Mutating a minibinder against a SnoaL-like protein

The target was a SnoaL-like domain-containing protein from Actinomycetes.

Target sequence: MADGTRIRELVARRAEAMRSGDAAALTADYLPEAVAFTLAPPLRHAAPELTDPATLTAWFTNFDGAVDYEVRDVEVVAGGGVAFCHSLHRLSAVPRGGSGAFVLWFRSTLGLREVDGRWRIAHEHASTPFHMDGTMAAAVDLTP

Starting binder sequence: MSSREEYEESEKWFREMLERLVEEARKTDDPEEKERIIQRIALAIILSPYYPPNTREMFEEARK

Structure prediction before any mutation:
């Protein structure tokens, strides 16, 4: 099976894990040395927090019903046991006690390594742009 | 400062920030303004999977 196909399958399985609240599957994809630059402080996340399913399990309890998660525009470049992958992600959820569904589009890049025949995440970068209208507000209202 | 210390500092900052937003929402009488603050709380929770609060209690307090 071609490396691009296997990495696209990894991305699809992670979207399904988000929808099913499978924190263990999600955290198992990270290499122990993985570093994530995510949407929230601090500037960098790493083990043990990044690889501990307990915090992500608790996060899933913040919503009424299942999280919805969609991944679009997946592009993969792979060779020599190293890959990067970028995509647009849609997260939708109903925060418990909130005002209804929240929808967020953001962009993600994964850096991956193949270890023992399995592609795993060495790096994750997620972001939204800023509005360039003088407010510098995070652009959490964009759609593809 | 070690990586764990940075995580603990960020967790403390996040919880204190949420407590301030909850208090701000609770003290706000204008329904539209209160709802905007509640949306900020919800967004912060969505964006931060590493610091899950007890969201039910938090939103109940904010809506008082």
């Amino acid at each position: 099976m071609a490396d691009g196909t296997r990495i696209r399958e990894l991305v699809a399985r992670r979207a399904e894990a988000m929808r099913s609240g499978d924190a263990a599957a999600l955290t198992a994809d990270y290499l122990p040395e993985a570093v994530a630059f995510t949407l929230a402080p601090p500037l960098r996340h790493a083990a043990p927090e990044l690889t501990d399913p307990a915090t992500l399990t608790a996060w899933f309890t913040n919503f009424d019903g299942a999280v919805d998660y969609e991944v679009r525009d997946v592009e993969v470049v792979a060779g020599g046991g190293v890959a990067f992958c970028h995509s647009l992600h849609r997260l939708s959820a109903v925060p418990r006690g909130g005002s209804g569904a929240f929808v967020l589009w953001f962009r993600s890049t994964l850096g991956l390594r193949e270890v023992d025949g399995r592609w795993r995440i060495a790096h994750e970068h997620a972001s939204t742009p800023f509005h360039m209208d003088g407010t510098m507000a995070a652009a959490v209202d964009l759609t593809p | 400062m070690s990586s764990r210390e940075e995580y603990e500092e960020s967790e403390k900052w996040f919880r204190e920030m949420l407590e301030r937003l909850v208090e701000e929402a609770r003290k706000t009488d204008d329904p539209e303004e209160k709802e905007r603050i509640i949306q900020r709380i919800a967004l912060a929770i969505i964006l931060s999977p590493y610091y899950p609060p007890n969201t039910r209690e938090m939103f109940e307090e904010a809506r008082k």

All structures, and every verdict on whether binding rose, fell or held, came from computation rather than measurement.

The first trial made F59Y in the binder's third helix, where Phe59 lay against the target's Arg96, Gly97 and Gly98 loop. Predicted binding was essentially unchanged, so the starting design remained the reference, the best so far. Tyrosine also reached target Pro95, but contacts elsewhere lapsed, including binder Tyr51's hydrogen bond to target Pro41, perhaps cancelling any benefit.

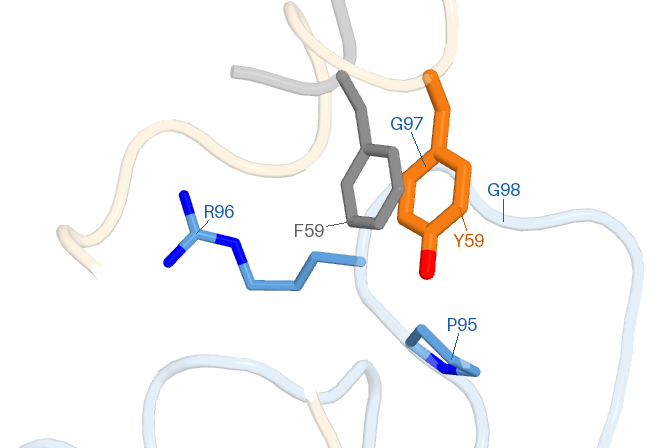
F59Y beside target Pro95 to Gly98, with the old side chain gray, the new one orange and target residues blue. In every panel, a dashed line is a polar contact in that particular model; some don't hold up in repeat predictions, and the text doesn't count them.

Trial 2 combined I38A, Q39E and R56E. Ile38 and Gln39, in the second helix, grazed target Ser99, while binder Arg56 sat near the like-charged target Arg96. The prediction held level, and none was kept. Positions 38 and 39 made no lasting contact and Glu56 only brushed Arg96, so relieving the repulsion brought no evident benefit here.

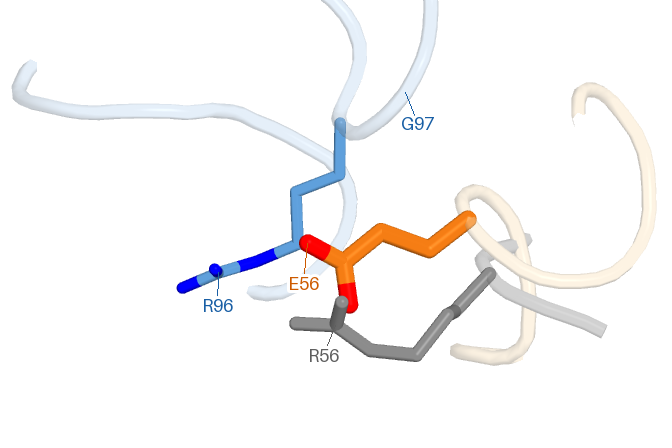
R56E near target Arg96 and Gly97.

Trial 3 tested F59W, enlarging the ring that lay along target Arg96 to Gly98. The outcome was a predicted tie, leaving the reference in place. Tryptophan touched Pro95 and Arg96 but left both glycines, and binder Glu35 lost its hydrogen bond to target Ser99. The extra bulk apparently just traded contacts.

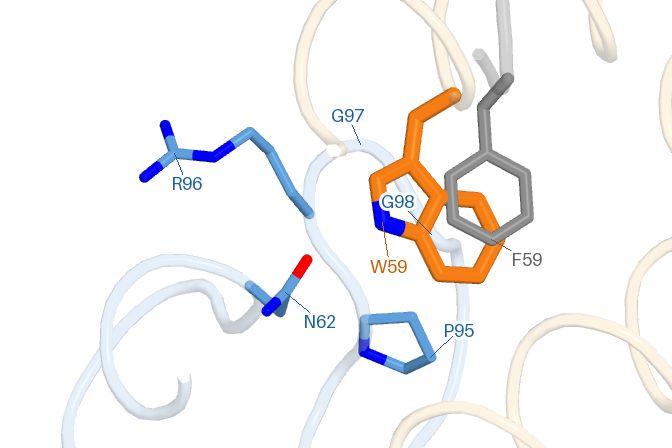
F59W with target Asn62 and Pro95 to Gly98.

In trial 4, L43D replaced a second-helix leucine that rested on target Phe102. A predicted gain followed, and this design became the reference. Aspartate still touched Phe102, so the contacts did not explain the improvement. A smaller side chain may simply have fitted more easily.

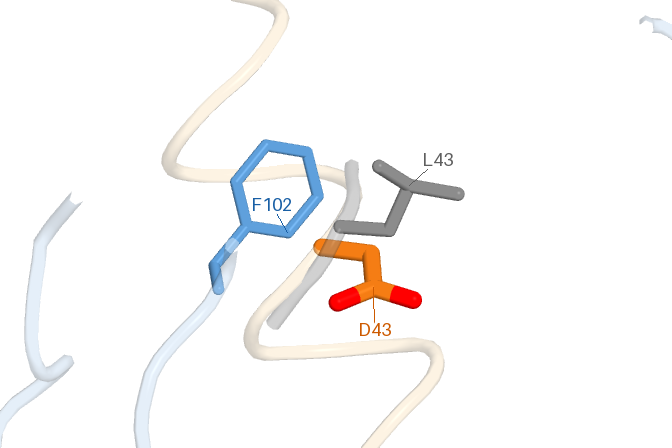
L43D next to target Phe102.

Trial 5 made I46L. Ile46, in the second helix, nestled among target Phe63, Leu91, Pro95 and Phe102, and formed a backbone hydrogen bond with target Trp59. The mutation brought a predicted loss and was dropped. The binder could not be placed reliably. Since leucine differs from isoleucine only in its branching, this hydrophobic pocket probably discriminated by shape.

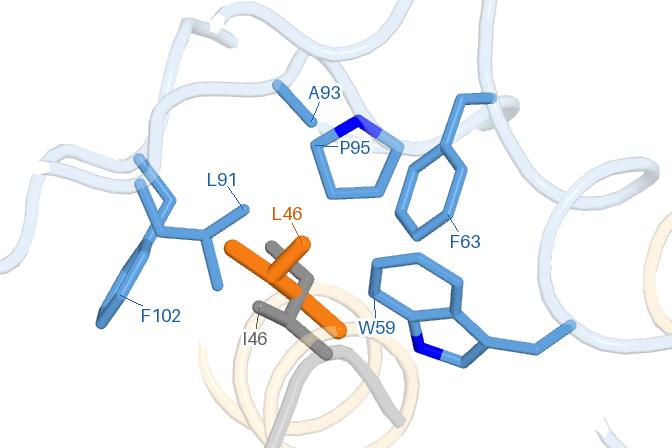
I46L among target Trp59, Phe63, Leu91, Ala93, Pro95 and Phe102.

Trial 6 joined S10A, I46L and R56E. Ser10, in the first helix, touched target Pro42, Ile46 occupied the pocket, and Arg56 faced target Arg96. The set was discarded after a predicted loss. Ala10 met target Pro41 and Glu56 lay against Arg96, but Leu46 lacked the Pro95 contact and the Trp59 hydrogen bond. Having lost ground on its own, I46L was the likeliest cause.

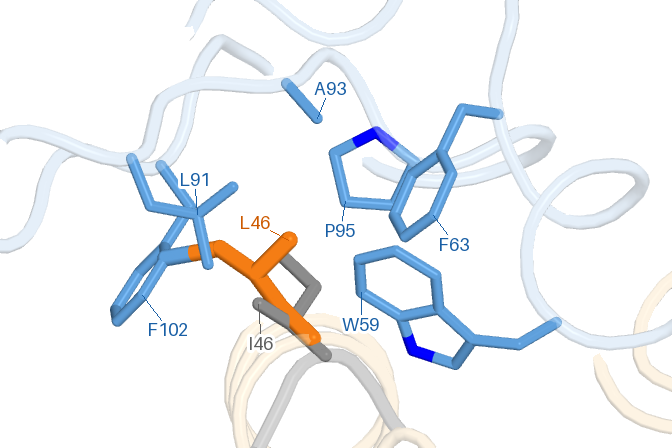
I46L in the target pocket around Trp59, Phe63, Leu91, Pro95 and Phe102.

Trial 7 brought together I38L, T55A and R56E. Ile38 skimmed target Gly97 and Gly98, Thr55 in the third helix hydrogen-bonded to target Asn62, and Arg56 remained near target Arg96. The predicted gain was large, and all three entered the reference. Ala55 and binder Pro53 now made backbone hydrogen bonds with Asn62, and binder Ile46 reached target Ala93. Leu38 had no steady partner, and Glu56 only brushed Arg96. The small alanine may have let the binder settle closer, though no mutation was isolated.

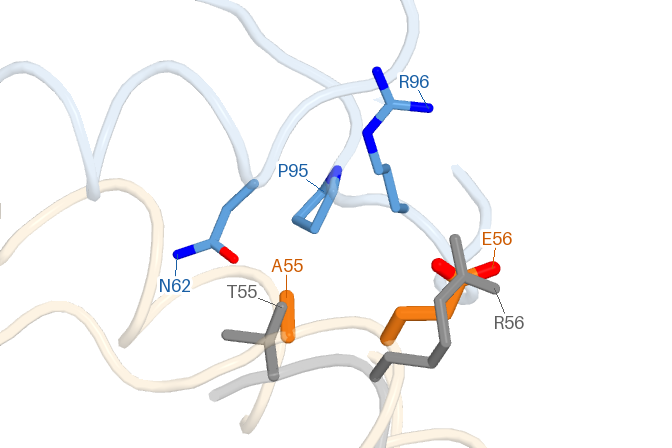
T55A and R56E near target Asn62, Pro95 and Arg96.

Trial 8 introduced D43K, E56K and F59Y, where Asp43 touched target Phe102, Glu56 grazed target Arg96 and Phe59 covered target Gly97 and Gly98. A large predicted loss ruled the set out. The new residues met the same partners, but binder Pro52 slipped off target Thr55. F59Y alone had been neutral, so suspicion fell on the lysines: one put positive charge beside Arg96, the other restored bulk beside Phe102.

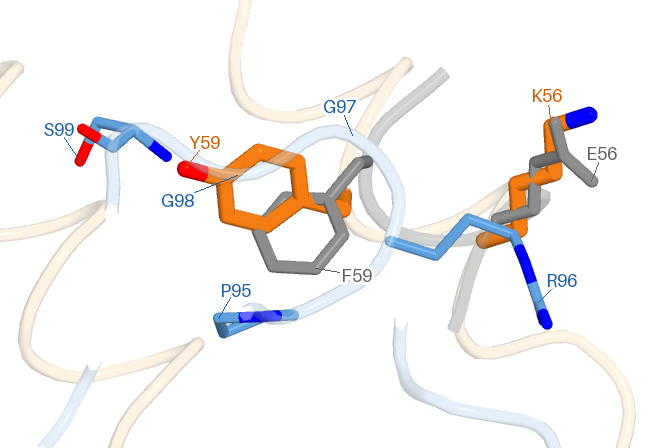
F59Y and E56K along target Pro95 to Ser99.

Trial 9 comprised Y7W, E35H and R63N. Tyr7, in the first helix, touched target Pro42 and Glu49. Glu35 hydrogen-bonded to target Ser99, and Arg63, in the third helix, to the backbone of target Gly97. The result was a predicted loss, and the reference stood. Trp7 added target His45, but His35 and Asn63 lost their predecessors' hydrogen bonds, which plausibly outweighed the added packing.

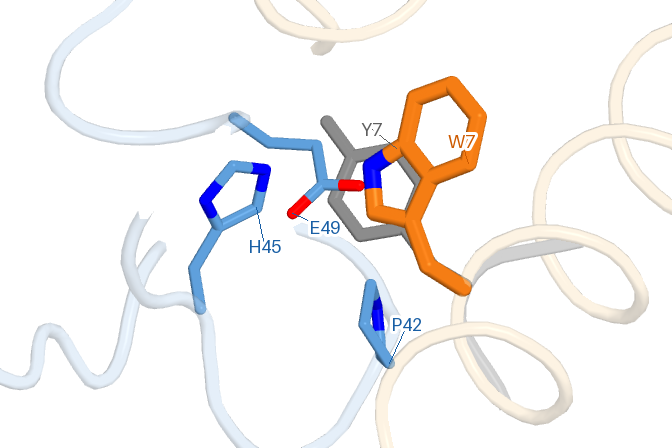
Y7W with target Pro42, His45 and Glu49.

Trial 10 applied D43A, Y51N and R63P. Asp43 adjoined target Phe102, Arg63 bonded to target Gly97, and Tyr51, in the binder's loop, lay on target Pro41 and hydrogen-bonded to its backbone. This combination suffered a large predicted loss and was set aside. No trustworthy bound arrangement emerged. Asparagine lacks tyrosine's ring and reach, and proline disrupts helices, so either could have been responsible.

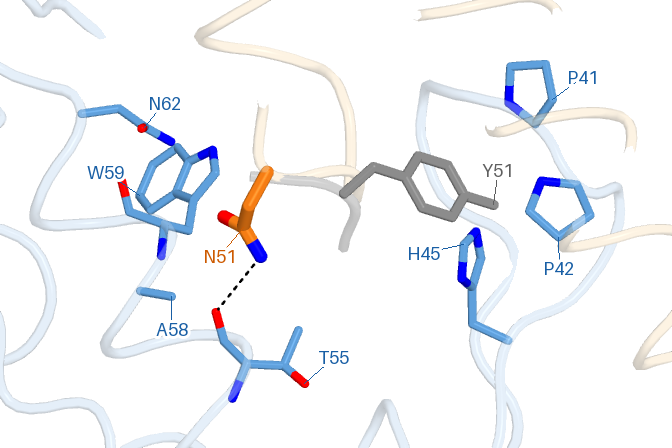
Y51N with target residues including Pro41, Pro42, His45 and Trp59.

Trial 11 tried I46N, E56T and R63Q, altering the pocket isoleucine, the glutamate near target Arg96 and the arginine bonded to target Gly97. The predicted loss was large, and nothing was retained. The binder's position was too uncertain to assign contacts. A polar amide would be costly to bury in a hydrophobic pocket, making I46N the leading suspect.

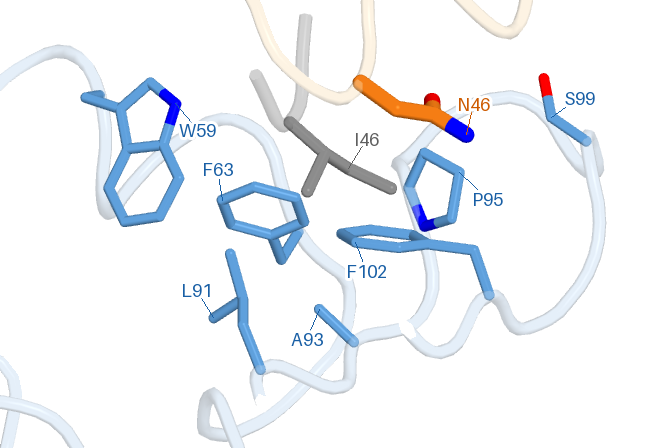
I46N among target residues including Trp59, Phe63, Leu91 and Phe102.

Trial 12 grouped Y7F, S10A and D43A. Tyr7 touched target Pro42 and Glu49, Ser10 target Pro41 and Pro42, and Asp43 target Phe102. Together they yielded a predicted gain and became the new reference. Those contacts survived, Phe7 added target His45, and binder Tyr50 exchanged target Thr38 for Glu49. Shedding polar groups beside prolines and an aromatic ring may have made burial easier, though the credit could not be divided.

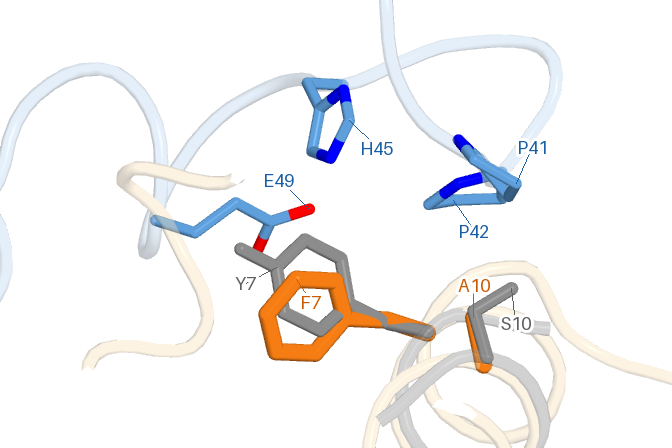
Y7F and S10A beside target Pro41, Pro42, His45 and Glu49.

Trial 13 made L47Y, P49H and F59M. Leu47, in the second helix, touched target Phe102, the loop residue Pro49 rested on target Trp59, and Phe59 spanned target Pro95, Gly97 and Gly98. They were rejected with a large predicted loss. Tyr47 added target Leu39 and Leu104, and His49 added target Leu56, but Met59 missed Pro95 and binder Ile46 left target Ala93. The larger residues may have propped the interface open, or the flat ring at 59 may have been missed.

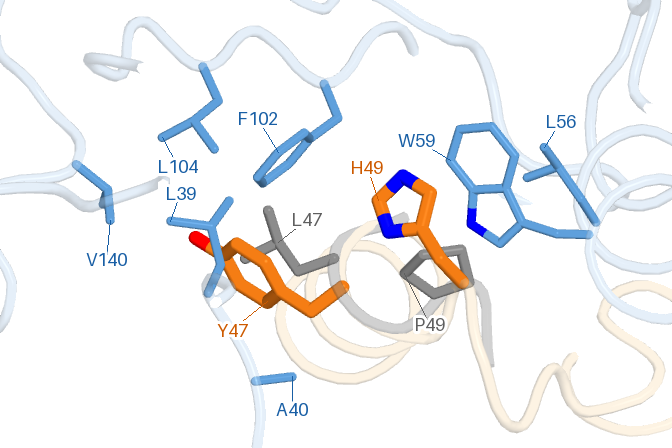
L47Y and P49H near target Leu39, Leu56, Trp59, Phe102 and Leu104.

Trial 14 carried P52G, P53F and K64R. In the binder's loop, Pro52 sat against target Thr55, Ala58 and Trp59, and Pro53 made a backbone hydrogen bond with target Asn62. The terminal Lys64 had no regular partner. A predicted loss left the reference unchanged. Phe53 kept the hydrogen bond and Arg64 stayed free, but Gly52 lost proline's packing. Removing both prolines probably also loosened the loop.

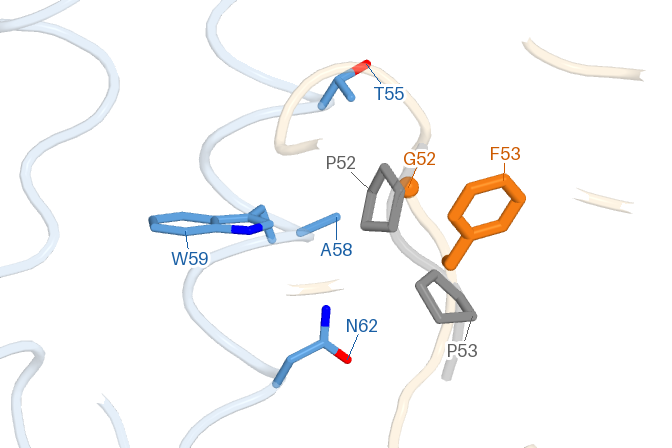
P52G and P53F facing target Thr55, Ala58, Trp59 and Asn62.

Trial 15 combined F7L, L47A and F59L. Phe7 met target Pro42, His45 and Glu49, Leu47 met target Phe102, and Phe59 lay over target Pro95 and the glycines. The trio produced a large predicted loss and was not kept. Leu7 retained only Glu49, Ala47 left Phe102 and Leu59 retained only Gly97, while binder Tyr51 lost its hydrogen bond to target Pro41. The smaller side chains evidently covered too little surface.

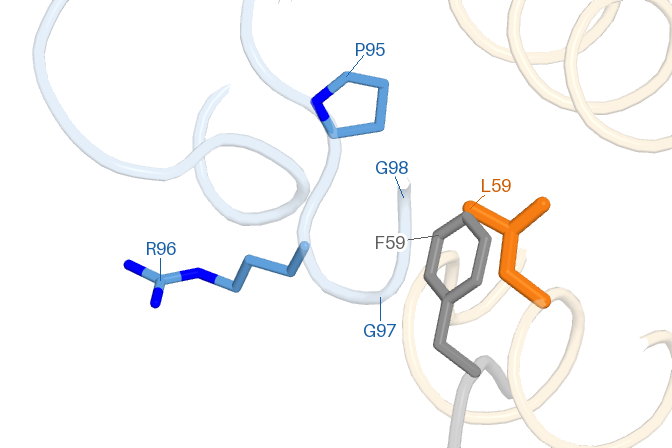
F59L against target Pro95 to Gly98.

Trial 16 tested I45V, P49F and R63H. Ile45, in the second helix, touched target Asn62 and made a backbone hydrogen bond with target Trp59. Pro49 leaned on that tryptophan, and Arg63 bonded to target Gly97. With no clear predicted change, the reference stayed. Val45 and Phe49 preserved the old contacts, while His63 merely grazed Gly97. Neither Pro49 nor the Arg63 hydrogen bond therefore seemed indispensable.

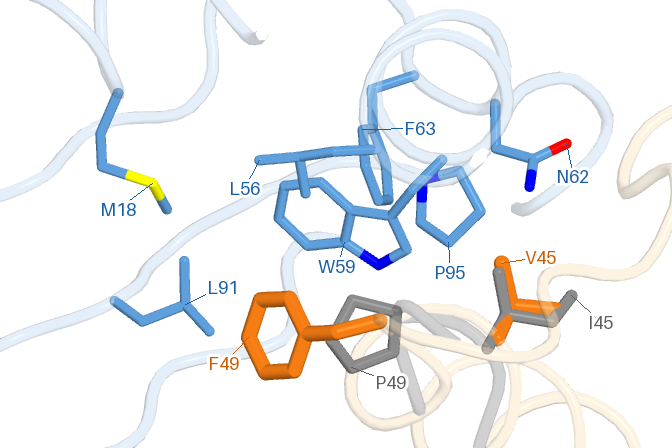
I45V and P49F near target residues including Leu56, Trp59, Asn62 and Phe63.

Trial 17 introduced F7Y, A55E and F59W. Phe7 contacted target Pro42, His45 and Glu49, Ala55 sat against target Asn62, and Phe59 covered target Pro95, Gly97 and Gly98. A large predicted loss followed, and the mutations were dropped. The complex could not be modelled with confidence. Tyr7 and Trp59 had each been tolerated in earlier binders, suggesting that a long, charged glutamate fitted poorly against Asn62.

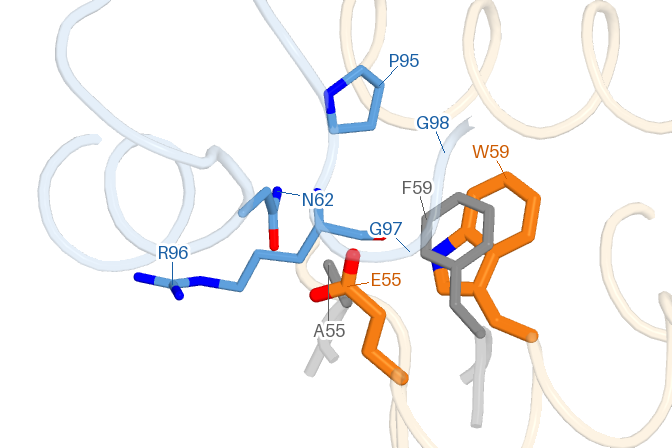
F59W and A55E near target Asn62 and Pro95 to Gly98.

The best design was that of trial 12, a large predicted gain over the start with a confidently modelled interface. It carried Y7F, S10A, I38L, L43A, T55A and R56E.

Final binder sequence: MSSREEFEEAEKWFREMLERLVEEARKTDDPEEKERILQRIAAAIILSPYYPPNAEEMFEEARK

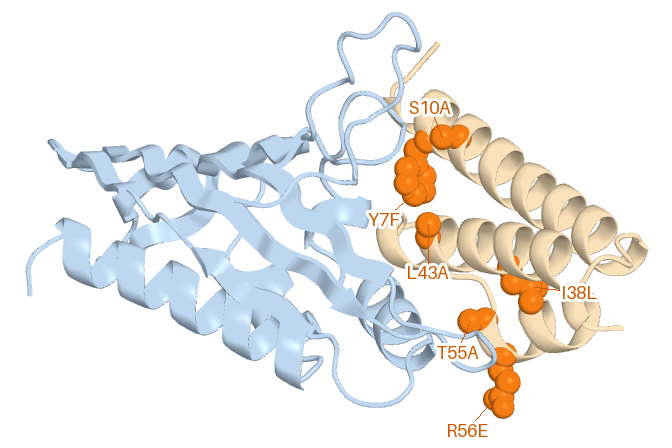
The final complex, with the target pale blue, the binder pale orange and side chains that differ from the start as orange spheres.

Against this target, the predictions favored isoleucine at binder position 46, in the pocket formed by target Phe63, Leu91, Ala93, Pro95 and Phe102, and a small residue at 43 beside Phe102. Other preferences rested largely on combined mutations. On the binder, they pointed to Leu47 against target Phe102, Pro52 against target Trp59, and Ala55 against target Asn62. Aromatic rings at 7, 51 and 59 suited the target's proline-bearing loops, as did a small alanine at 10. Glu35 supplied a hydrogen bond to target Ser99, and glutamate at 56 avoided repelling target Arg96, while positions 45, 49 and 63 tolerated some change.

The predictions argued against leucine or a polar residue at 46, lysines at 43 and 56, a long charged side chain at 55, and stripping away the aromatic rings or Pro52. Extra contacts from bulkier residues did not in themselves bring a predicted gain.